User: The target is molybdenum cofactor cytidylyltransferase from Bacillota, or possibly one domain of it: MKTYIIYLAAGNSRRFKEDKLHALFKGKELYLYGIDTLKQLLKYRNDIEIIVVSNTIDTQEKGIHSYKSPLSEKGISYSIKAALDHINQKDDYQMMFMVADQPYLSYQTLNKMIDIFNQSSYSICSLMFKDRVGNPVIFSKDYFNELYSLKEDQGGRTIVNKYPQKCFYFIIENEKELYDIDYQSDLQKFIKEEEYD

The starting design is an 86-residue minibinder: MKTEEEKERDRRDSKRILKQTKELEKLIEALKLDDKFLRQLDEVERKVLSADISNRLTMEFFIAKSLAGIKLWDRKKGRIANGDSN

Computed backbone of the complex, before any changes:
């Protein structure tokens, strides 16, 4: 079973008007946290292939391939389609979606999600803390056409919410692994602090 | 913006969910969890899906079933890692 890990790093114009993924988070560009996590995962697995979707990131390493999606400013569904266009339909595969603004997500969690899901009879796997679903999400090959048919700002969560009975919920104990960084809110905080001096 | 009554309800719901999760974890640890038990949960799931019950109760069942699967996987890995295989 090949797992295509789709790293969505083309931005989200509805949530953040600047390219937040190149902004520093604790001294390191935000997008690099997930990339480094995926590089560590590659040391433990030979059954993954990483597809980075970005208009500003060009990572070409063994097992990691970057592709542009100029339409992604119009919604995340365009980033999903850009990644899906690079999946070999002749493979026996599944699709793991990651977002580039979750810097606390660990490679141990990714590895365990893939291992448990591979031994399950479920067709979807979603990270969850208590009762909140989030990323990553793994879809079996059967969801390719439904993912490809998403429109505008629709993402994989639309499908997760539609089929709760087909979903294995991978429950984590560390809530921080689900945290996405909202730089628009953080930028407003930093701007206000600077203006008072 | 949520009212103070809505905020208080959310706090109560969050505390209840956390307590229920911890109680479920204790129950799962006490059970002789195996693949037969997980297959029995598939039969319960079929009845849950055919019943006209709330989405909340259906969701609580799916969370519990997923947690049981995680605990069984951890137990199998612990037994293999310790060389305690049958």
């Amino acid at each position: 079973m090949k797992t295509y890990i789709i790293y969505l790093a083309a931005g989200n114009s509805r949530r953040f008007k600047e390219d937040k993924l190149h902004a520093l988070f604790k001294g390191k560009e935000l997008y690099l946290y997930g990339i480094d996590t995926l590089k560590q995962l590659l040391k433990y697995r030979n059954d993954i292939e990483i597809i980075v979707v970005s208009n500003t990131i060009d990572t070409q390493e063994k097992g990691i391939h970057s592709y542009k999606s100029p339409l992604s400013e119009k919604g995340i569904s365009y980033s999903i389609k850009a990644a899906l266009d690079h999946i070999n339909q002749k493979d026996d595969y599944q699709m793991m979606f990651m977002v580039a603004d979750q810097p606390y997500l660990s490679y141990q969690t990714l590895n365990k999600m893939i291992d448990i899901f591979n031994q399950s009879s479920y067709s979807i796997c979603s990270l969850m803390f208590k009762d909140r679903v989030g990323n990553p999400v793994i879809f079996s090959k059967d969801y390719f056409n439904e993912l490809y048919s998403l429109k505008e700002d629709q993402g994989g969560r639309t499908i997760v919410n539609k089929y709760p009975q087909k979903c294995f919920y991978f429950i984590i104990e560390n809530e921080k692994e689900l945290y996405d960084i909202d730089y628009q809110s953080d930028l407003q905080k930093f701007i206000k602090e600077e203006e008072y001096d | 913006m949520k009212t103070e009554e809505e905020k208080e309800r959310d706090r109560r719901d969050s505390k209840r969910i956390l307590k229920q999760t911890k109680e479920l974890e204790k129950l799962i640890e006490a059970l002789k969890l195996d693949d037969k038990f997980l297959r029995q949960l598939d039969e319960v799931e079929r009845k849950v899906l055919s019943a006209d019950i709330s989405n909340r109760l259906t969701m609580e069942f799916f969370i519990a079933k997923s947690l049981a699967g995680i605990k069984l996987w951890d137990r199998k890995k612990g037994r293999i890692a310790n060389g305690d295989s049958n």

Where does it sit?

Model: Its third helix lies against the target's strand residues Met128 and Phe168 to Ile171, reaching helical residues around Ile116 at one end and Gln165 at the other. All structures and effects on binding here are computational predictions, not measurements. Each mutant carries swaps in the binder and is compared with the reference, the best design so far.

User: Binder Met59, in helix 3, rests against target Tyr169. True or false: M59W is predicted to bind less tightly than the reference.

Model: True, far less tightly. The mutant has no reliable placement on the target, so its contacts are unknown. A rigid indole may be too bulky where flexible methionine fits.

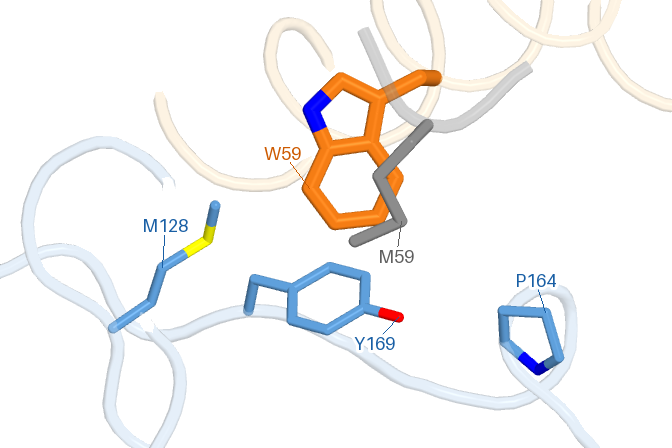
M59W near target Met128, Pro164 and Tyr169, with the old side chain gray, the new one orange and target residues blue. These views use one predicted model apiece and draw its polar contacts as dashes; the text follows the consensus of the predictions, so the two can differ.

User: What's the binding outcome of M59S, at that same contact with target Tyr169?

Model: A predicted reduction, with the binder's position uncertain. Serine is probably too short and polar to replace methionine against the ring.

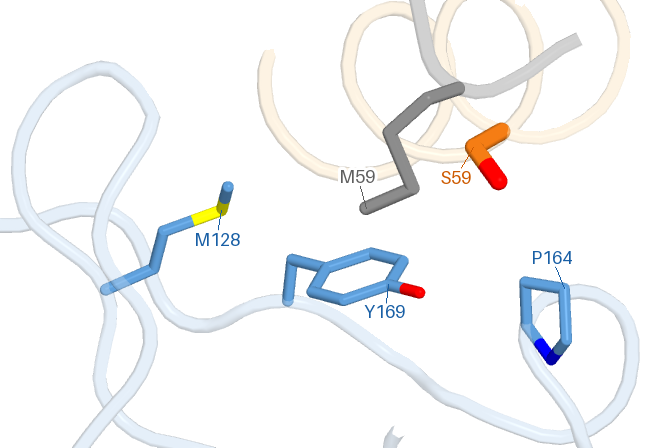
M59S beside target Met128, Pro164 and Tyr169.

User: Binder Leu67, in helix 3, touches target Ile171. Pick the word for L67I's predicted binding: stronger or weaker?

Model: Much weaker, and no dependable complex emerges. Isoleucine is the same size but branches next to the backbone, which may suit both the helix and this contact less well.

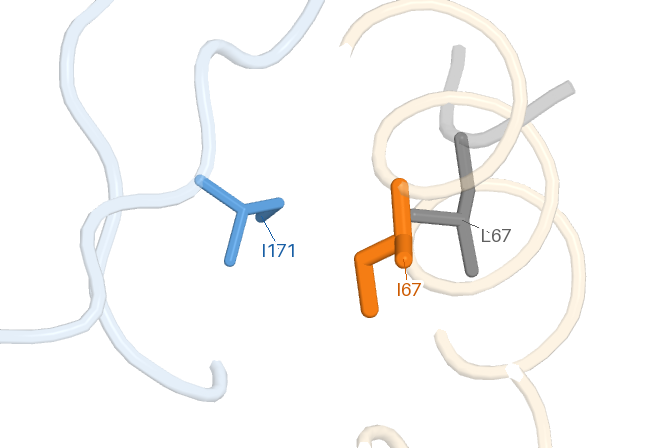
L67I beside target Ile171.

User: Binder Ser66, in helix 3, lies against target Phe168 and Tyr169 and hydrogen-bonds to the latter's backbone. True or false: S66I is expected to loosen binding.

Model: True, by a wide margin, leaving the docking unresolved. Isoleucine has no hydroxyl to offer the backbone and probably crowds the strand.

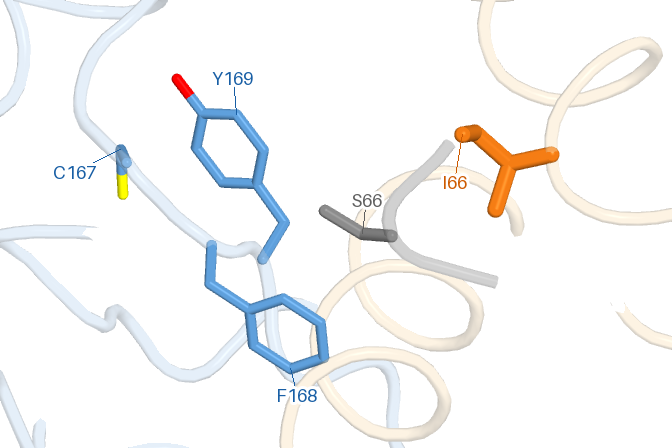
S66I overlaid on the reference pose, with target Cys167, Phe168 and Tyr169.

User: Binder Leu49, in helix 2, meets target Gln165, while binder Ile63, in helix 3, meets target Met128 and Asp131. What does L49P/I63L do to binding?

Model: A large reduction is predicted, with no trustworthy arrangement. Proline may disrupt helix 2, but the effects of these swaps cannot be separated.

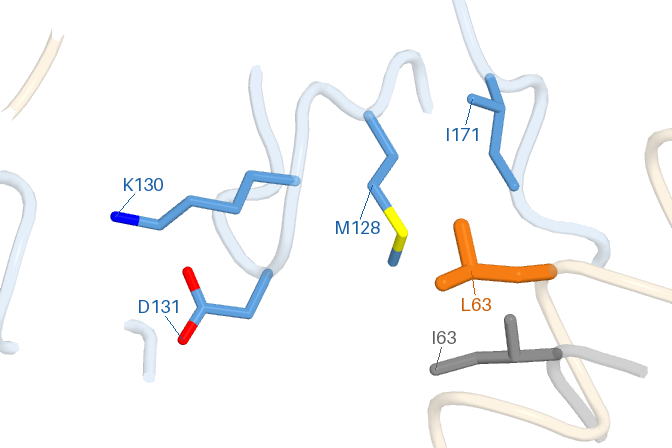
I63L among target Met128, Lys130, Asp131 and Ile171.

User: Binder Glu45, in helix 2, only grazes target Gln165. Is E45Y's modelled binding stronger or weaker?

Model: Far weaker, and the binder finds no clear position. Trading a carboxylate for an aromatic ring changes charge and bulk, but so faint a contact doesn't explain the loss.

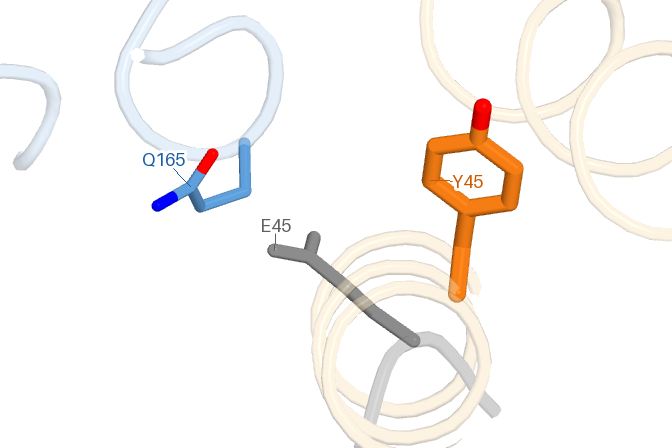
E45Y overlaid on the reference pose, with target Gln165.

User: Binder Phe62, in helix 3, nestles against target Pro164, Gln165 and Tyr169. True or false: F62I lowers predicted affinity.

Model: True, it falls, and the new contacts are uncertain. The flat ring likely covers this patch in a way that branched isoleucine cannot.

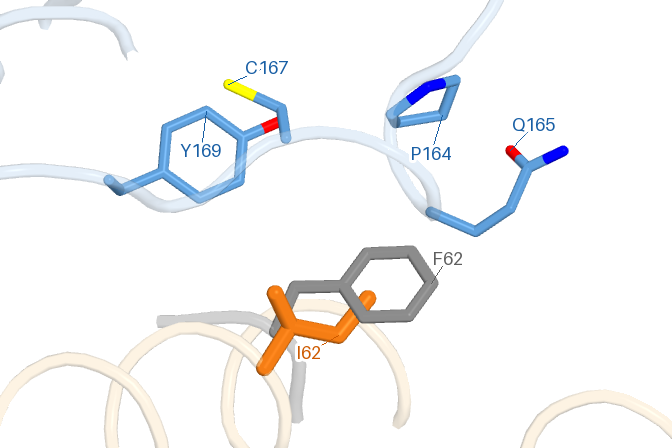
F62I with target Pro164, Gln165, Cys167 and Tyr169.

User: Binder Met59 touches target Tyr169, and binder Trp73, further along helix 3, spans target Lys112, Asp115, Ile116 and Gln119. What's the outcome of M59D/W73T?

Model: A steep drop in predicted binding, without a credible complex. Both swaps replace sizeable hydrophobic side chains with short polar ones, so either could be responsible.

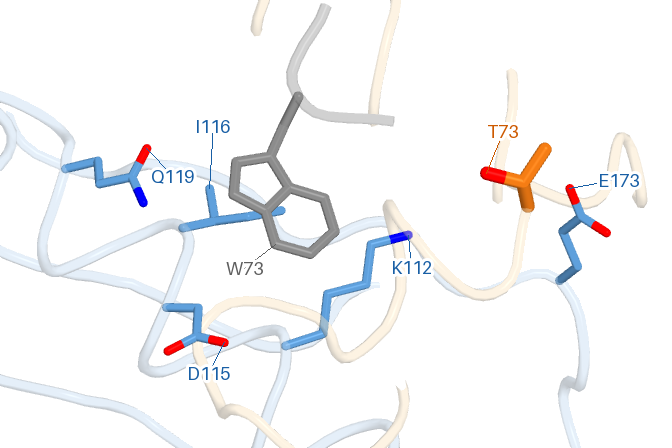
W73T overlaid on the reference pose, with target Lys112, Asp115, Ile116 and Gln119.

User: Binder Ile63 contacts target Met128 and Asp131. Stronger or weaker with I63A?

Model: Much stronger in the prediction, so this mutant becomes the reference. Ala63 touches target Met128 and Tyr169, and the binder shifts. Its Asn55 and Thr58 now reach target Pro164, which its Phe62 leaves, and its Met59 gains target Met128. The small methyl group seems to let the whole helix settle into a better fit.

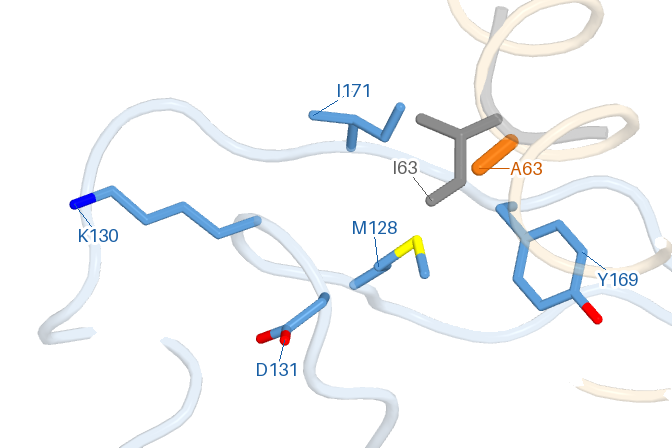
I63A among target Met128, Asp131, Tyr169 and Ile171.

User: Binder Met59 now lies against target Met128 and Tyr169. True or false: M59R is predicted to bind less tightly than this reference.

Model: False; predicted binding is roughly equal, and the reference stands. Arg59 keeps those contacts, adds target Pro164 and hydrogen-bonds to the backbone of target Asp131. Binder Arg56 loses its salt bridge to that aspartate, perhaps offsetting the gain.

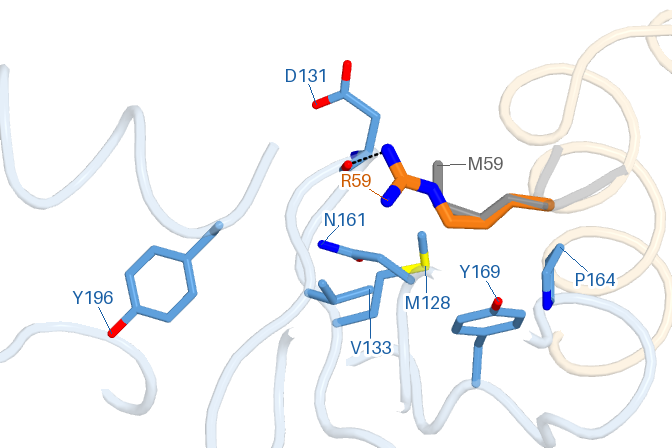
M59R with target Met128, Asp131, Pro164 and Tyr169.

User: Binder Ala63 touches target Met128 and Tyr169, and binder Ile70, also in helix 3, touches target Phe168, Phe170 and Ile171. How does A63E/I70L affect binding?

Model: Computed binding falls sharply, with no settled placement. Glutamate may force charge and bulk into a tight spot, or leucine may fit the hydrophobic strand poorly. Neither swap is isolated here.

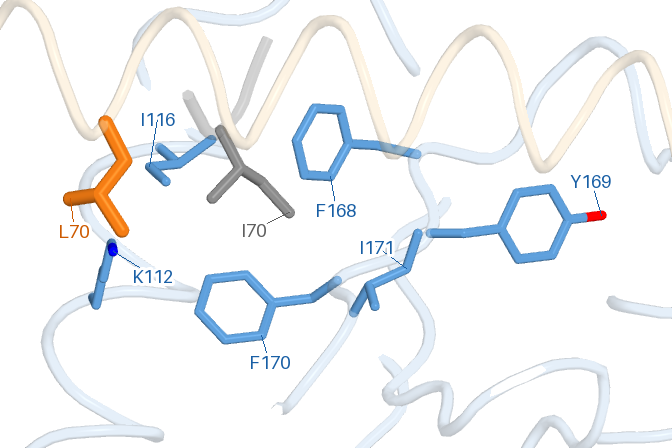
I70L overlaid on the reference pose, with target Phe168, Phe170 and Ile171.

User: For A63S alone, at that contact with target Met128 and Tyr169, which word applies: stronger or weaker?

Model: Predicted binding is far weaker, and the geometry is unreliable. Serine is small too, so size seems insufficient; burying its hydroxyl without a partner may be costly.

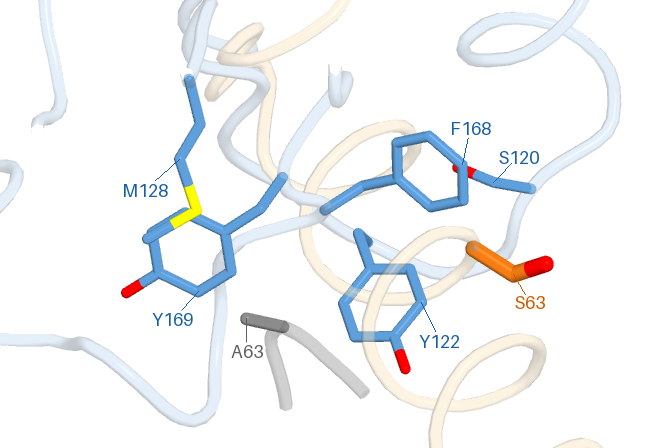
A63S overlaid on the reference pose, with target Tyr122, Met128, Phe168 and Tyr169.

User: Binder Trp73 now covers target Asp115, Ile116 and Gln119. True or false: W73V weakens modelled binding.

Model: True, greatly, and no convincing docking remains. Valine is hydrophobic but probably cannot span the target helix as the broad indole does.

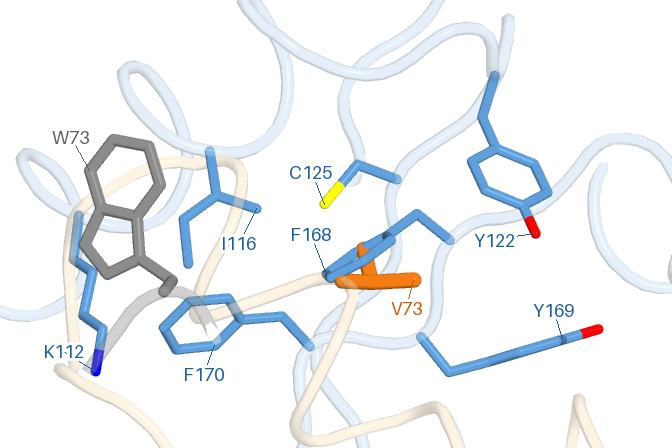
W73V overlaid on the reference pose, with target Lys112, Ile116, Tyr122 and Phe168.

User: Binder Lys36, in helix 2, and Asp84, in a loop, make no lasting contact with the target. What's the binding outcome of K36A/D84E?

Model: A large predicted improvement, and both swaps enter the reference. Neither new residue steadily touches the target, so contacts don't explain it. Alanine might stabilize helix 2, but neither swap can be credited alone.

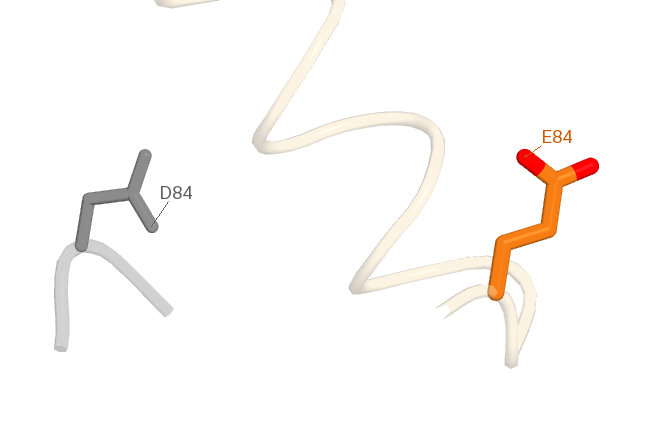
D84E, with the earlier binder overlaid on the new pose.

User: In this background, binder Met59 still meets target Met128 and Tyr169. Is M59R stronger or weaker?

Model: Stronger by prediction, and it is carried forward. Arg59 lies along target Met128, Pro164 and Tyr169 and hydrogen-bonds to the backbone of target Asp131. Its long, flexible stem likely stands in for methionine while its tip adds a polar link. Binder Arg56 again loses its salt bridge, and binder Asn55 loses a hydrogen bond to the backbone of target Asn161. The contacts don't show why the swap helps only in this background.

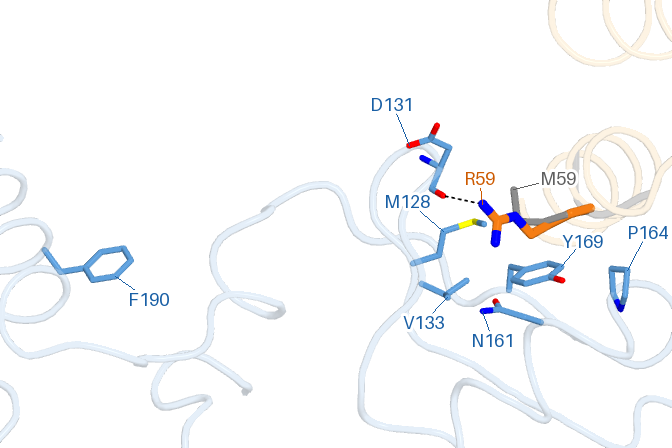
M59R among target Met128, Asp131, Asn161, Pro164 and Tyr169.

User: Neither binder Arg11, in helix 1, nor binder Ala36 consistently touches the target. True or false: R11K/A36E is expected to bind less tightly.

Model: False; expected binding is about equal, so the reference is unchanged. The new residues also lack steady contacts, which may be why they are tolerated. Binder Lys71 gains a salt bridge to target Glu173 without evident benefit.

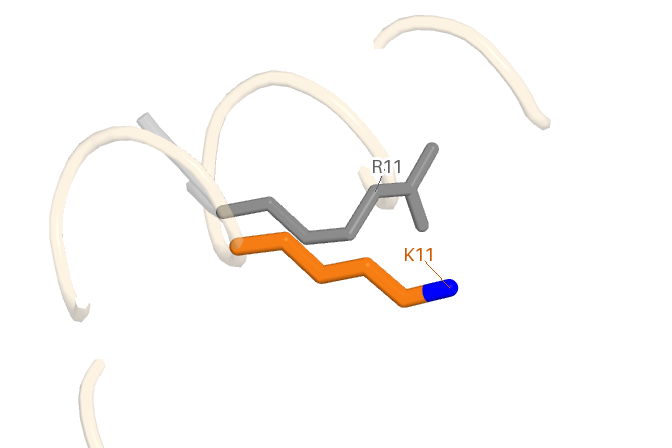
A close-up of the binder's R11K swap.

User: Binder Phe62 now sits against target Tyr122, Gln165 and Tyr169. What happens to binding with F62M?

Model: A large predicted reduction, although methionine touches the same residues. Binder Glu45 gains a hydrogen bond to target Tyr122, but binder Lys65 stops packing against that tyrosine, and binder Arg59 loses its bond to the backbone of target Asp131. Together with F62I, this suggests that the rigid ring supplies a shape that hydrophobicity alone cannot.

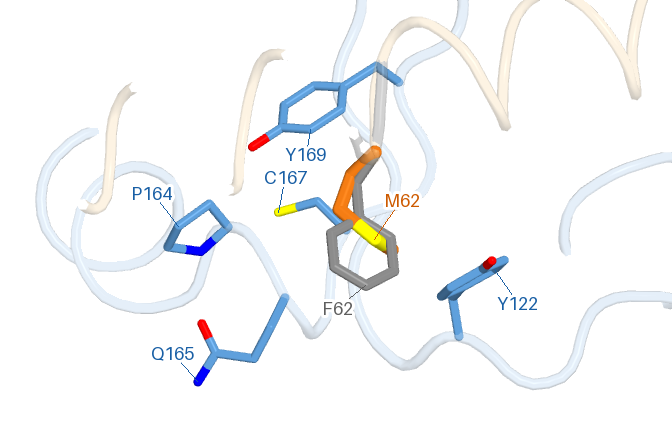
F62M with target Tyr122, Pro164, Gln165 and Tyr169.

User: Binder Arg56, in helix 3, just brushes target Asp131, while binder Trp73 rests on target Asp115, Ile116 and Gln119. Pick the word for R56Y/W73L: stronger or weaker?

Model: Much weaker, as computed, with no well-defined complex. Losing the indole is a plausible cause given W73V, though the new tyrosine may contribute.

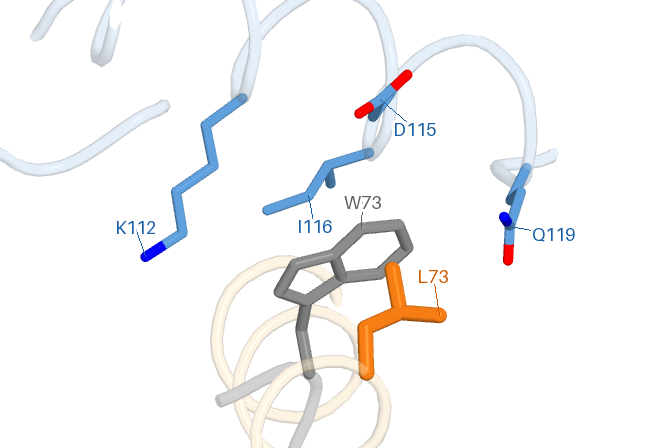
W73L overlaid on the reference pose, with target Lys112, Asp115, Ile116 and Gln119.

User: Which design comes out best overall?

Model: The K36A/M59R/I63A/D84E mutant, which has a confidently modelled interface and far better predicted binding than the start: MKTEEEKERDRRDSKRILKQTKELEKLIEALKLDDAFLRQLDEVERKVLSADISNRLTREFFAAKSLAGIKLWDRKKGRIANGESN

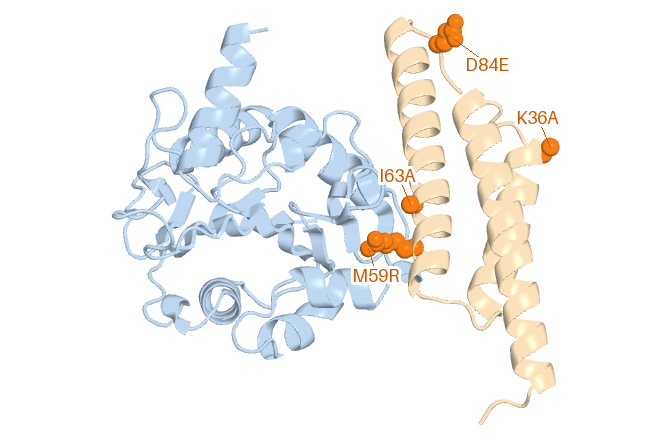
The whole final complex, with the target pale blue, the binder pale orange and side chains that differ from the start as orange spheres.

User: What does this target want from a binder?

Model: The predictions favor a helix fitted closely along the target's Phe168 to Ile171 strand. At its center they prefer small binder residues: nonpolar Ala63 against target Met128, and Ser66 bonding to the backbone of target Tyr169. On either side they favor aromatic rings, with binder Phe62 on target Tyr122, Gln165 and Tyr169, and binder Trp73 across target Asp115, Ile116 and Gln119.

Binder position 59 does best with a long, flexible side chain, arginine matching or beating methionine depending on the background. Binder Leu67 and Ile70 cover the hydrophobic patch around target Ile171, and binder Asp74 pairs with target Lys112, though Ile70 is never changed alone and Asp74 is untested.

The predictions disfavor bulk at binder positions 63 and 66, even a small polar group at 63, tryptophan or serine at 59, isoleucine at 67, tyrosine at 45, and loss of the ring at 62 or 73. They also favor K36A/D84E as a pair, so residues away from the interface deserve attention too.